Client: Which surface does my minibinder cover on its target, a DUF2442 domain-containing protein from Hymenobacteraceae?

Target sequence: MKFIVIPPAAKASSQYVRVESAQLVAPYTLAITFNTGETRTVDFGPFLRASHHPAVRAYLDEARFQEFEVVGGNLNWHDYDLIFPVADLYAGSIS

Starting binder: SDEERIEELYIFAMGYAGENLGVLKEKAKELGKSELFMDFAKKFMKKIEKIAKGLEPSLTAEELTKIVEKEFEKIIEDLKAN

The two are predicted to dock like this:
């Protein structure tokens, strides 16, 4: 099991890549801006279509998919019903 | 101000919890339970968010780190049991 080593107190709040904002730019596709100033365009369609999890597949409804929000530096849908590691979003590689 | 400190701690806790989602995903895959990742990710993030909304400004980042790590360990234990 891997744990992140306890960071020095002076460095704690700025160490993690965080989502600052997201904008729908095409069906299932978000332009995501991070605290690094970088933007990544991520298409969630393939992930949603490949999933066998009914709660995940519910997001093939475009109206439901549009209801994303940024909470505490994380991209989130409906009280964490759909959430992704920020590192995966930053890499543009969700699975 | 106390309000600024509380917000700083909140952002730290949520960010650190979000980093642990990568570890959770890899652990679920290692255990052959990738299909459970989303359910356990939700459980973990909801627990940390509840804690982060009740923070005192005097709480140190070190103390908060340990709280998040302890909750993550519980999530990993629950994942193994399911």
């Amino acid at each position: 099991m891997k744990f992140i080593v306890i960071p020095p107190a002076a460095k704690a709040s700025s160490q993690y890549v965080r989502v600052e904002s997201a904008q729908l730019v095409a069906p299932y596709t978000l332009a995501i801006t991070f605290n690094t100033g970088e933007t990544r365009t991520v298409d969630f369609g393939p992930f949603l279509r490949a999933s066998h999890h009914p709660a995940v597949r519910a997001y093939l409804d475009e109206a439901r998919f549009q209801e994303f929000e940024v909470v505490g530096g994380n991209l989130n849908w409906h009280d964490y019903d759909l959430i992704f590691p920020v590192a995966d979003l930053y890499a543009g590689s969700i699975s | 101000s106390d309000e600024e400190r509380i917000e700083e701690l909140y952002i730290f806790a949520m960010g650190y919890a979000g980093e642990n989602l990568g570890v959770l995903k890899e652990k679920a895959k290692e255990l052959g339970k990738s299909e459970l990742f989303m359910d356990f990710a939700k459980k973990f993030m909801k627990k940390i968010e509840k804690i982060a909304k009740g923070l005192e400004p005097s709480l140190t980042a070190e103390e908060l780190t340990k709280i998040v790590e302890k909750e993550f360990e519980k999530i990993i234990e629950d994942l193994k049991a399911n």

Consultant: Mostly loops. The binder's first helix lies along the target's Ala12 to Arg18 stretch, past Gly72 and Asn74, and on to Pro85 and Asp88. Its second helix covers the target's Asp79 to Ile83. All structures and binding effects here are computed estimates, untested by experiment. Each candidate alters the binder and is compared with the current lead, initially your starting design.

Client: Take Phe12 to Tyr with Glu49 to Gln. Phe12 rests against target Pro7, Ala12, Ser13 and Tyr16; Glu49 hydrogen-bonds to target Tyr80, close to Asp79. What affinity change is expected?

Consultant: A large predicted decrease. The binder shifts, Tyr12 keeps only target Pro7, and Gln49 scarcely reaches its neighbors. Contacts with target Arg18 and Gly72 also go. The added hydroxyl may fit poorly, but either change could be responsible.

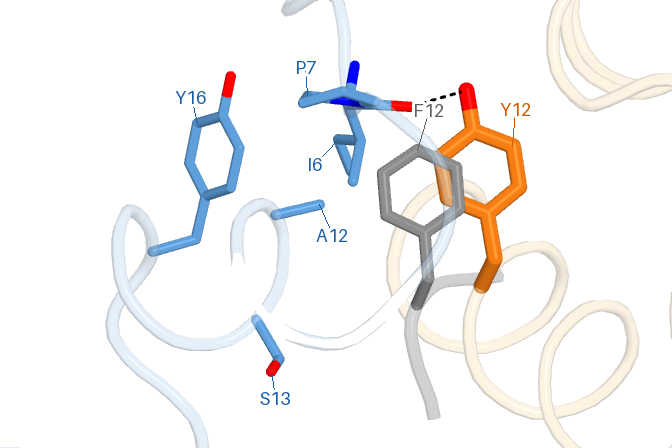
Phe12 to Tyr near target Pro7, Ala12, Ser13 and Tyr16, with the old side chain gray, the new one orange and target residues blue. The close-ups each come from a single predicted structure, whose polar contacts are dashed; some don't hold up in repeat predictions, and the text doesn't count them.

Client: Asp39 hydrogen-bonds to target His53, and Ala61 grazes target Ala9 and Ala12. With Asp39 to Glu and Ala61 to Glu, does the binder become less sticky?

Consultant: No, it is predicted to be about equally sticky. Neither glutamate holds a steady contact, and binder Met38 loses target Phe47 and Val56. The His53 bond seems dispensable.

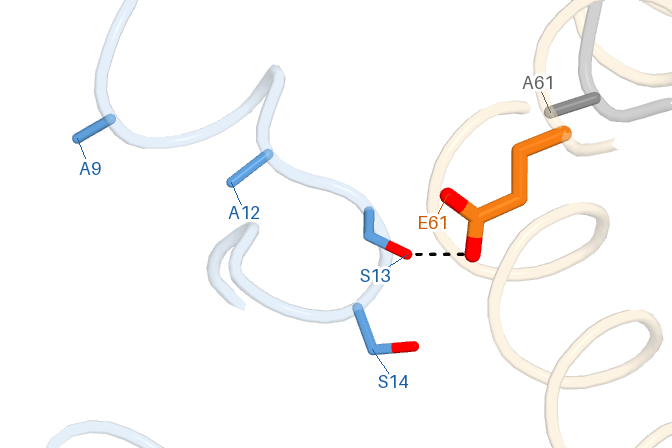
Ala61 to Glu near target Ala9, Ala12, Ser13 and Ser14.

Client: Gly22 only brushes target Pro85. Is weaker binding predicted for Gly22 to Leu?

Consultant: No, comparable binding is predicted. Leucine settles against that proline, so there is apparently room, but filling it brings no clear benefit.

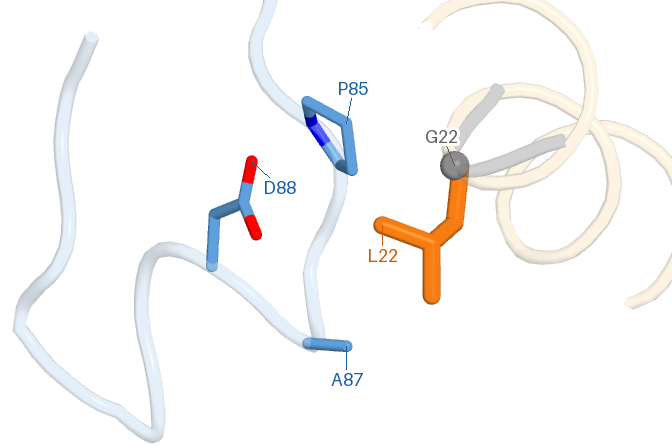
Gly22 to Leu near target Pro85, Ala87 and Asp88.

Client: Consider Glu8 to Asp with Glu62 to Asp. Glu8 skims target Ser13, and Glu62 has no stable contact. How is affinity expected to move?

Consultant: Hardly at all, by prediction. Neither aspartate engages the target. Shortening these peripheral side chains while keeping their charge probably disturbs little.

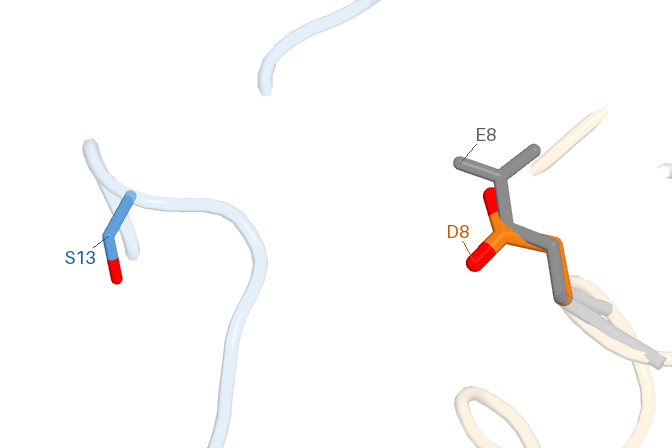
Glu8 to Asp near target Ser13.

Client: Ile11 leans on target Arg18, while Gly15 just reaches target Gly72. Do Ile11 to Leu and Gly15 to Thr make the binder less sticky?

Consultant: No, stickier in the model, so this becomes the current lead. Leu11 touches target Ser13, Arg18 and Gly72, and Thr15 meets target Tyr16. Leucine's branching, farther from the backbone, may fit this surface better, while threonine fills space that glycine leaves empty. Their contributions cannot be separated.

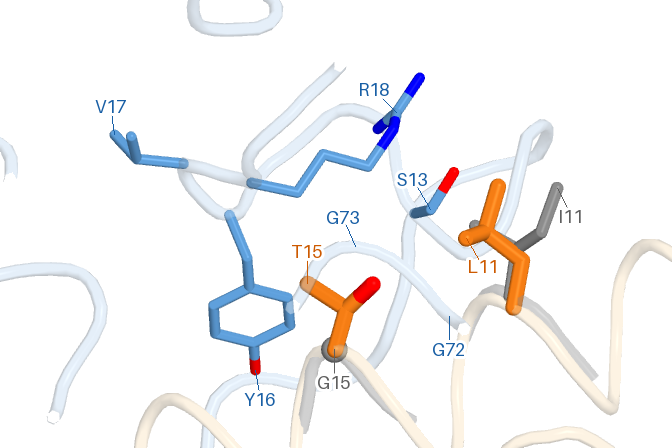
Ile11 to Leu and Gly15 to Thr near target Ser13, Tyr16, Arg18 and Gly72.

Client: Glu69, in the third helix, touches target Phe3. Would you expect Glu69 to Lys to bind less well?

Consultant: No, similar binding is expected. Lysine makes no lasting contact. Since even reversing the charge matters little, this position probably contributes little.

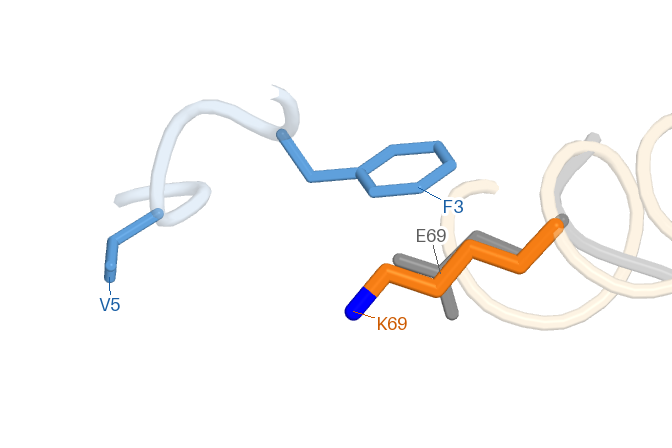
Glu69 to Lys near target Phe3 and Val5.

Client: Glu49 lies against target Tyr80 and hydrogen-bonds to it, near the like-charged Asp79. What is the expected affinity change for Glu49 to Asn?

Consultant: None to speak of. Asparagine still touches Tyr80, shedding both the bond and the repulsion, which may offset each other. Binder Thr15 also gains a backbone hydrogen bond to target Gly72, without evident benefit.

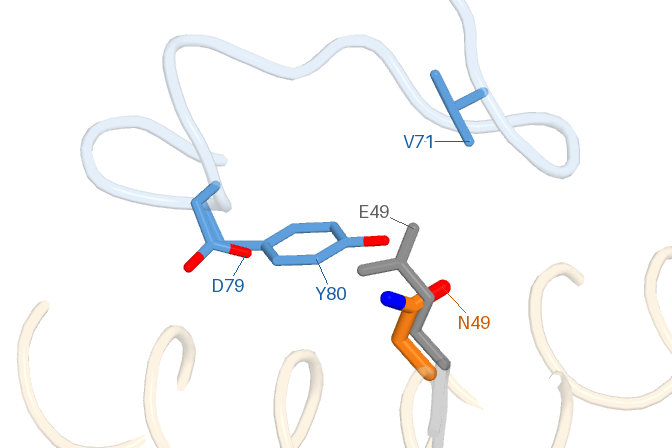
Glu49 to Asn near target Val71, Asp79 and Tyr80.

Client: Lys46 lies across target Asp79 and Tyr80, forming a salt bridge with the aspartate. Is the binder less sticky with Lys46 to Arg?

Consultant: No, the prediction is essentially unchanged. Arginine preserves the bridge and the packing, so either long, positive side chain seems to serve.

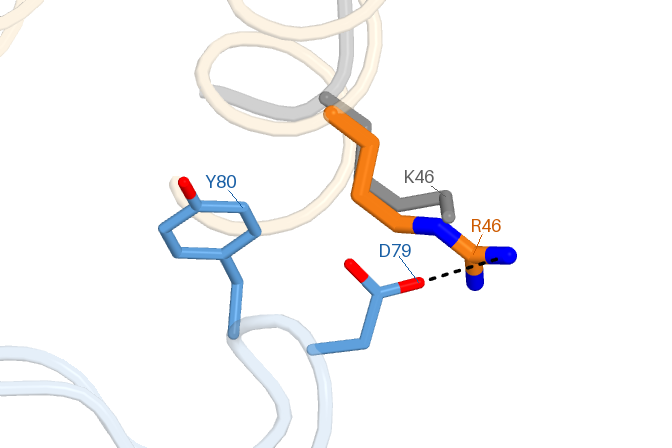
Lys46 to Arg near target Asp79 and Tyr80.

Client: Gly18 lightly touches target Asn74, Pro85 and Val86, and Glu69 contacts target Phe3. Is weaker binding expected from Gly18 to Pro with Glu69 to Met?

Consultant: Yes, much weaker binding is predicted. Pro18 presses on target Asn74 and Val86, Met69 has no steady partner, and binder Leu11 loses target Arg18 and Gly72. Proline is the likelier cause, since it lacks the backbone hydrogen a helix needs, and position 69 tolerates lysine.

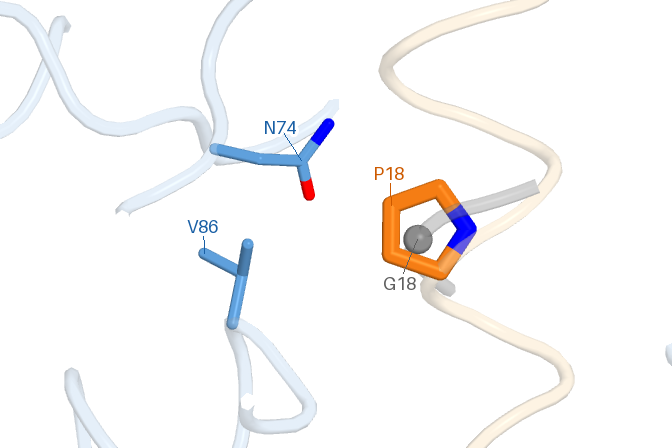
Gly18 to Pro near target Asn74 and Val86.

Client: Try Glu19 to Asp with Glu49 to Pro. Glu19 rests on target Tyr16, and Glu49 bonds to target Tyr80. What happens to the computed affinity?

Consultant: It is predicted to fall sharply. Asp19 keeps its contact, but Pro49 leaves the target. Binder Lys46 stops packing against target Asp79, and binder Leu11 loses target Arg18. Proline may distort the second helix, though the aspartate could contribute.

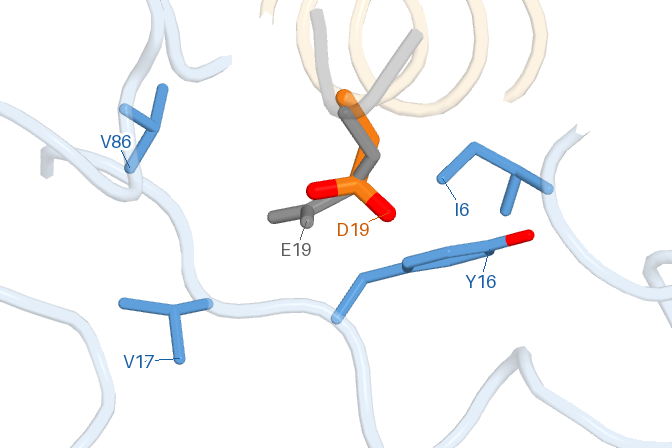
Glu19 to Asp near target Ile6, Tyr16, Val17 and Val86.

Client: Phe12 sits against target Ala12 and Tyr16, and Leu21 against target Ile83 and Pro85. Do Phe12 to Lys and Leu21 to Met reduce stickiness?

Consultant: Yes, the modeled binder is less sticky. Met21 keeps both partners and adds target Phe84, whereas Lys12 only grazes target Ser14. That suggests lost phenylalanine packing is the cost, as it may be with tyrosine, although neither replacement appears alone.

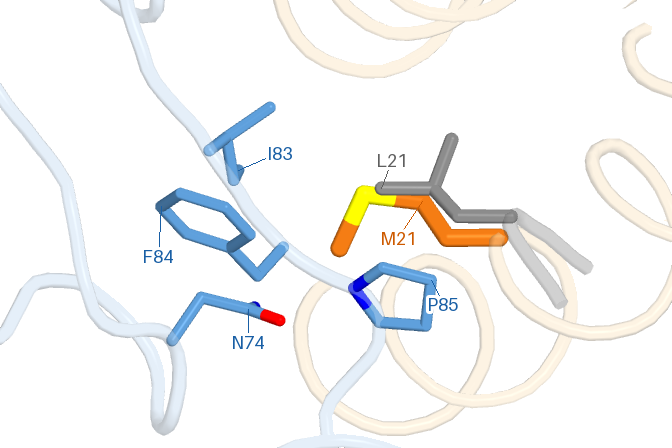
Leu21 to Met near target Asn74, Ile83, Phe84 and Pro85.

Client: The binder's Tyr16 meets the target's Tyr16, and Glu69 meets target Phe3. Is Tyr16 to Met with Glu69 to Asp expected to bind less well?

Consultant: No, comparable binding is expected. Met16 stays against the target's tyrosine, and Asp69 loses contact. A flexible, nonpolar side chain can apparently stand in for the ring.

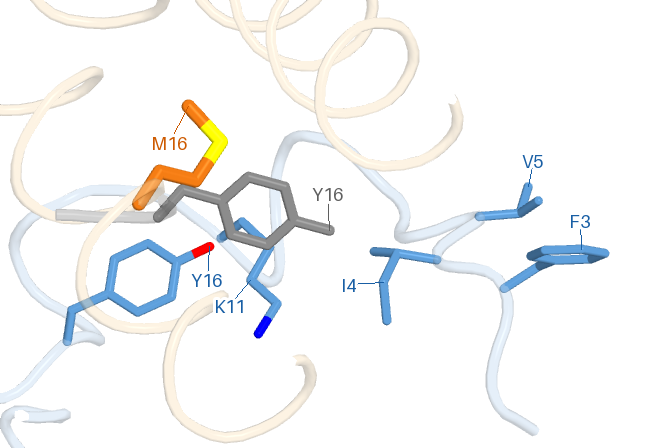
Tyr16 to Met near target Phe3, Val5, Lys11 and Tyr16.

Client: Met38 nestles among target Phe47, Val56, Leu82 and Ile83. What affinity change is expected for Met38 to Arg?

Consultant: A predicted increase, making this the current lead, with Leu11 and Thr15 retained. Arg38 still touches target Val56, forms a salt bridge with target Asp81 and hydrogen-bonds to its backbone. Binder Lys42 gives up its own bridge to Asp81. Arginine's long stem and charged tip seem to suit a nonpolar patch bordered by an acid.

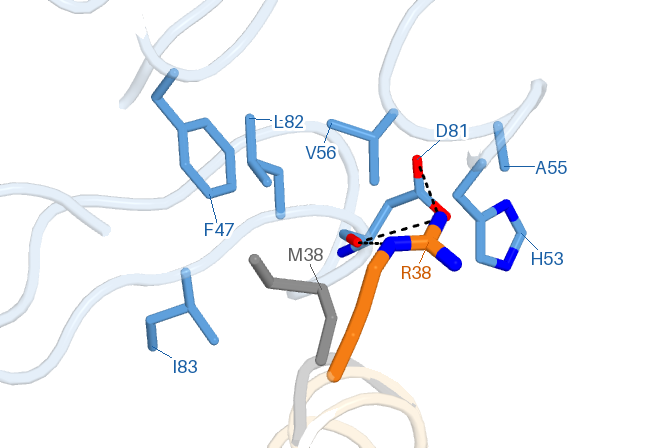
Met38 to Arg near target Phe47, Val56, Asp81, Leu82 and Ile83.

Client: Now Tyr16 to Leu with Arg38 to Met, at the positions touching target Tyr16 and Asp81 respectively. Is the binder less sticky?

Consultant: Yes, less sticky by prediction. Leu16 turns to target Phe3, Val5 and Ile6, and binder Thr15 loses target Tyr16. Met38 regains nonpolar neighbors but lacks the Asp81 bonds. Undoing the arginine could explain the drop, so leucine's own effect is unclear.

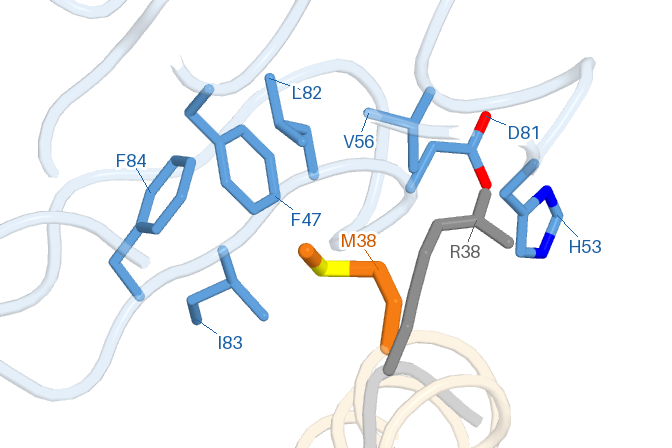
Arg38 to Met near target Phe47, Asp81, Leu82 and Ile83.

Client: Is weaker binding predicted for Tyr16 to Trp with Glu49 to Ala? The old residues touch target Tyr16 and Tyr80 respectively.

Consultant: Yes, weaker binding is predicted. Trp16 moves to target Ile6, while Ala49 touches Tyr80 without a hydrogen bond. Binder Phe12 loses target Ala12, and binder Arg38 loses its bond to target Asp81's backbone. Asparagine at 49 also forgoes the Tyr80 bond with little effect, so I tentatively suspect tryptophan's bulk.

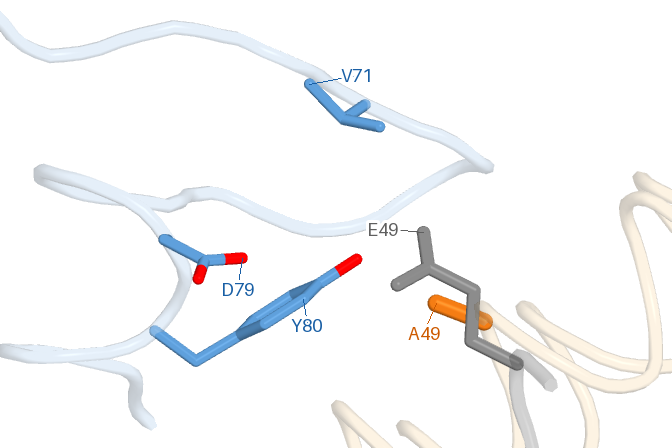
Glu49 to Ala near target Val71, Asp79 and Tyr80.

Client: Glu19 lies against target Tyr16. What is the expected affinity change for Glu19 to Asn?

Consultant: Nothing appreciable. Asparagine trades that packing for a hydrogen bond to target Val17's backbone, and binder Thr15 gains a backbone bond to target Gly72. The exchange looks roughly even, suggesting that the negative charge is unnecessary.

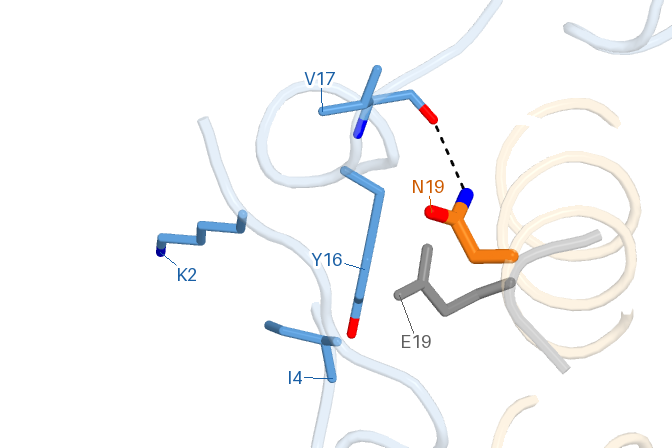
Glu19 to Asn near target Lys2, Ile4, Tyr16 and Val17.

Client: Leu11 fits among target Ser13, Arg18 and Gly72. Does Leu11 to Phe make the binder less sticky?

Consultant: Yes, far less sticky in the model. Phenylalanine retains only Gly72. Its rigid ring is probably too large or too flat for the space that leucine fills.

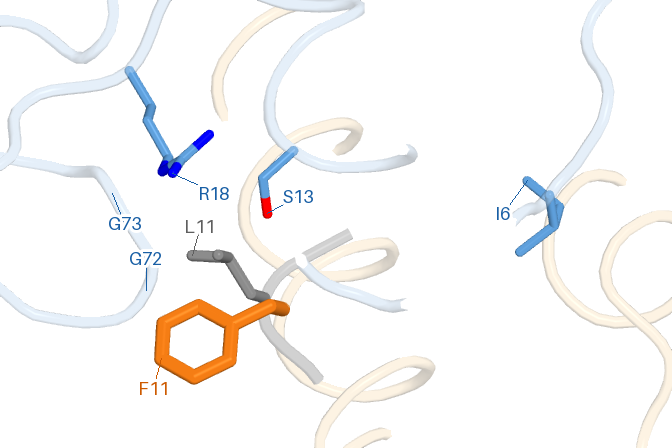
Leu11 to Phe near target Ser13, Arg18 and Gly72.

Client: Would Glu8 to Met with Leu11 to Asp be expected to bind less well? Glu8 skims target Lys11, and Leu11 touches target Ser13, Arg18 and Gly72.

Consultant: Yes, weaker binding is expected. Met8 merely brushes target Ala10, and Asp11 scarcely reaches target Arg18 and Gly72, forming no salt bridge. New hydrogen bonds from binder Thr15 to target Arg18 and binder Asp39 to target His53 do not compensate. Lost leucine packing is the likelier cause, though methionine's part is unresolved.

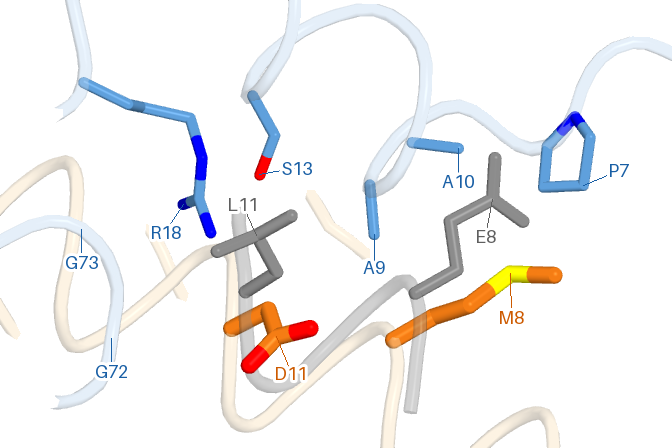
Leu11 to Asp and Glu8 to Met near target Ala10, Ser13, Arg18 and Gly72.

Client: Lys25 touches target Pro85, forms a salt bridge with Asp88, and hydrogen-bonds to Ser95, including its backbone. What affinity change is expected for Lys25 to Asp?

Consultant: A predicted decrease. Those interactions vanish, and aspartate puts a negative charge beside target Asp88. Replacing attraction with repulsion plausibly explains the result.

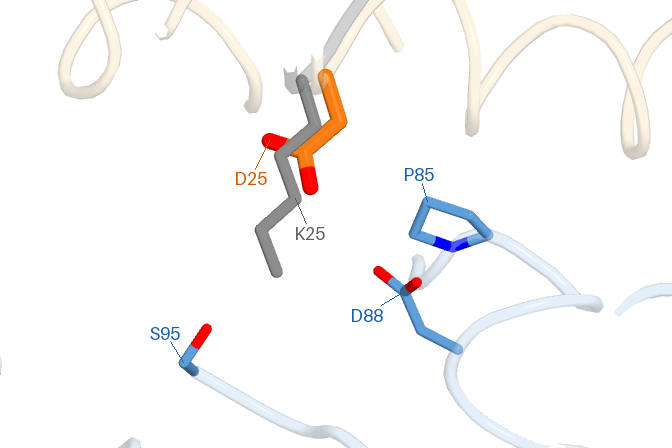
Lys25 to Asp near target Pro85, Asp88 and Ser95.

Client: Which design comes out best overall?

Consultant: The one carrying Ile11 to Leu, Gly15 to Thr and Met38 to Arg. It is predicted to bind far better than the starting design, with a confidently modeled interface.

Final binder: SDEERIEELYLFAMTYAGENLGVLKEKAKELGKSELFRDFAKKFMKKIEKIAKGLEPSLTAEELTKIVEKEFEKIIEDLKAN

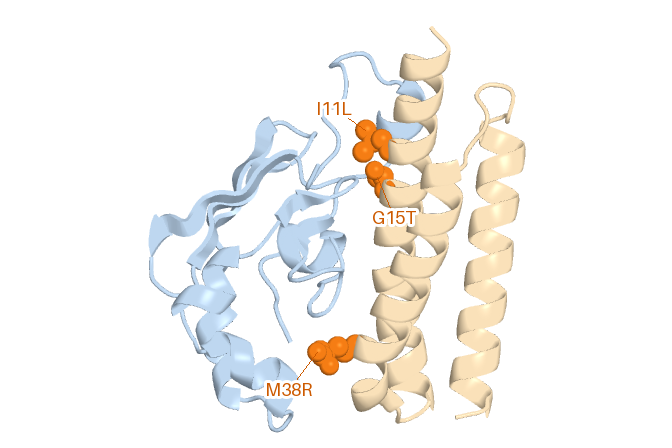
The final complex, with the target pale blue, the binder pale orange and side chains differing from the start as orange spheres.

Client: So what does this target want from a binder?

Consultant: On the first helix, the predictions favor a medium-sized aliphatic side chain at 11, with Leu11 against target Ser13, Arg18 and Gly72, paired with Thr15 against target Tyr16 and Arg18. They favor keeping Phe12 on target Ala12 and Ser13, tyrosine or methionine at 16, and positive Lys25 by target Asp88 and Ser95. On the second helix, they favor Arg38 reaching target Asp81, and lysine or arginine at 46 beside target Asp79. Binder Met14, Leu21, Phe37 and Met45 supply nonpolar packing around target Gly72, Tyr80, Ile83 and Pro85, though none is varied alone.

The predictions argue against phenylalanine at 11 and aspartate at 25. Less certainly, because these come in paired changes, they disfavor proline at 18 or 49, aspartate at 11, tyrosine or lysine at 12, and tryptophan at 16. Extra contacts alone, such as leucine provides at 22, need not improve predicted binding.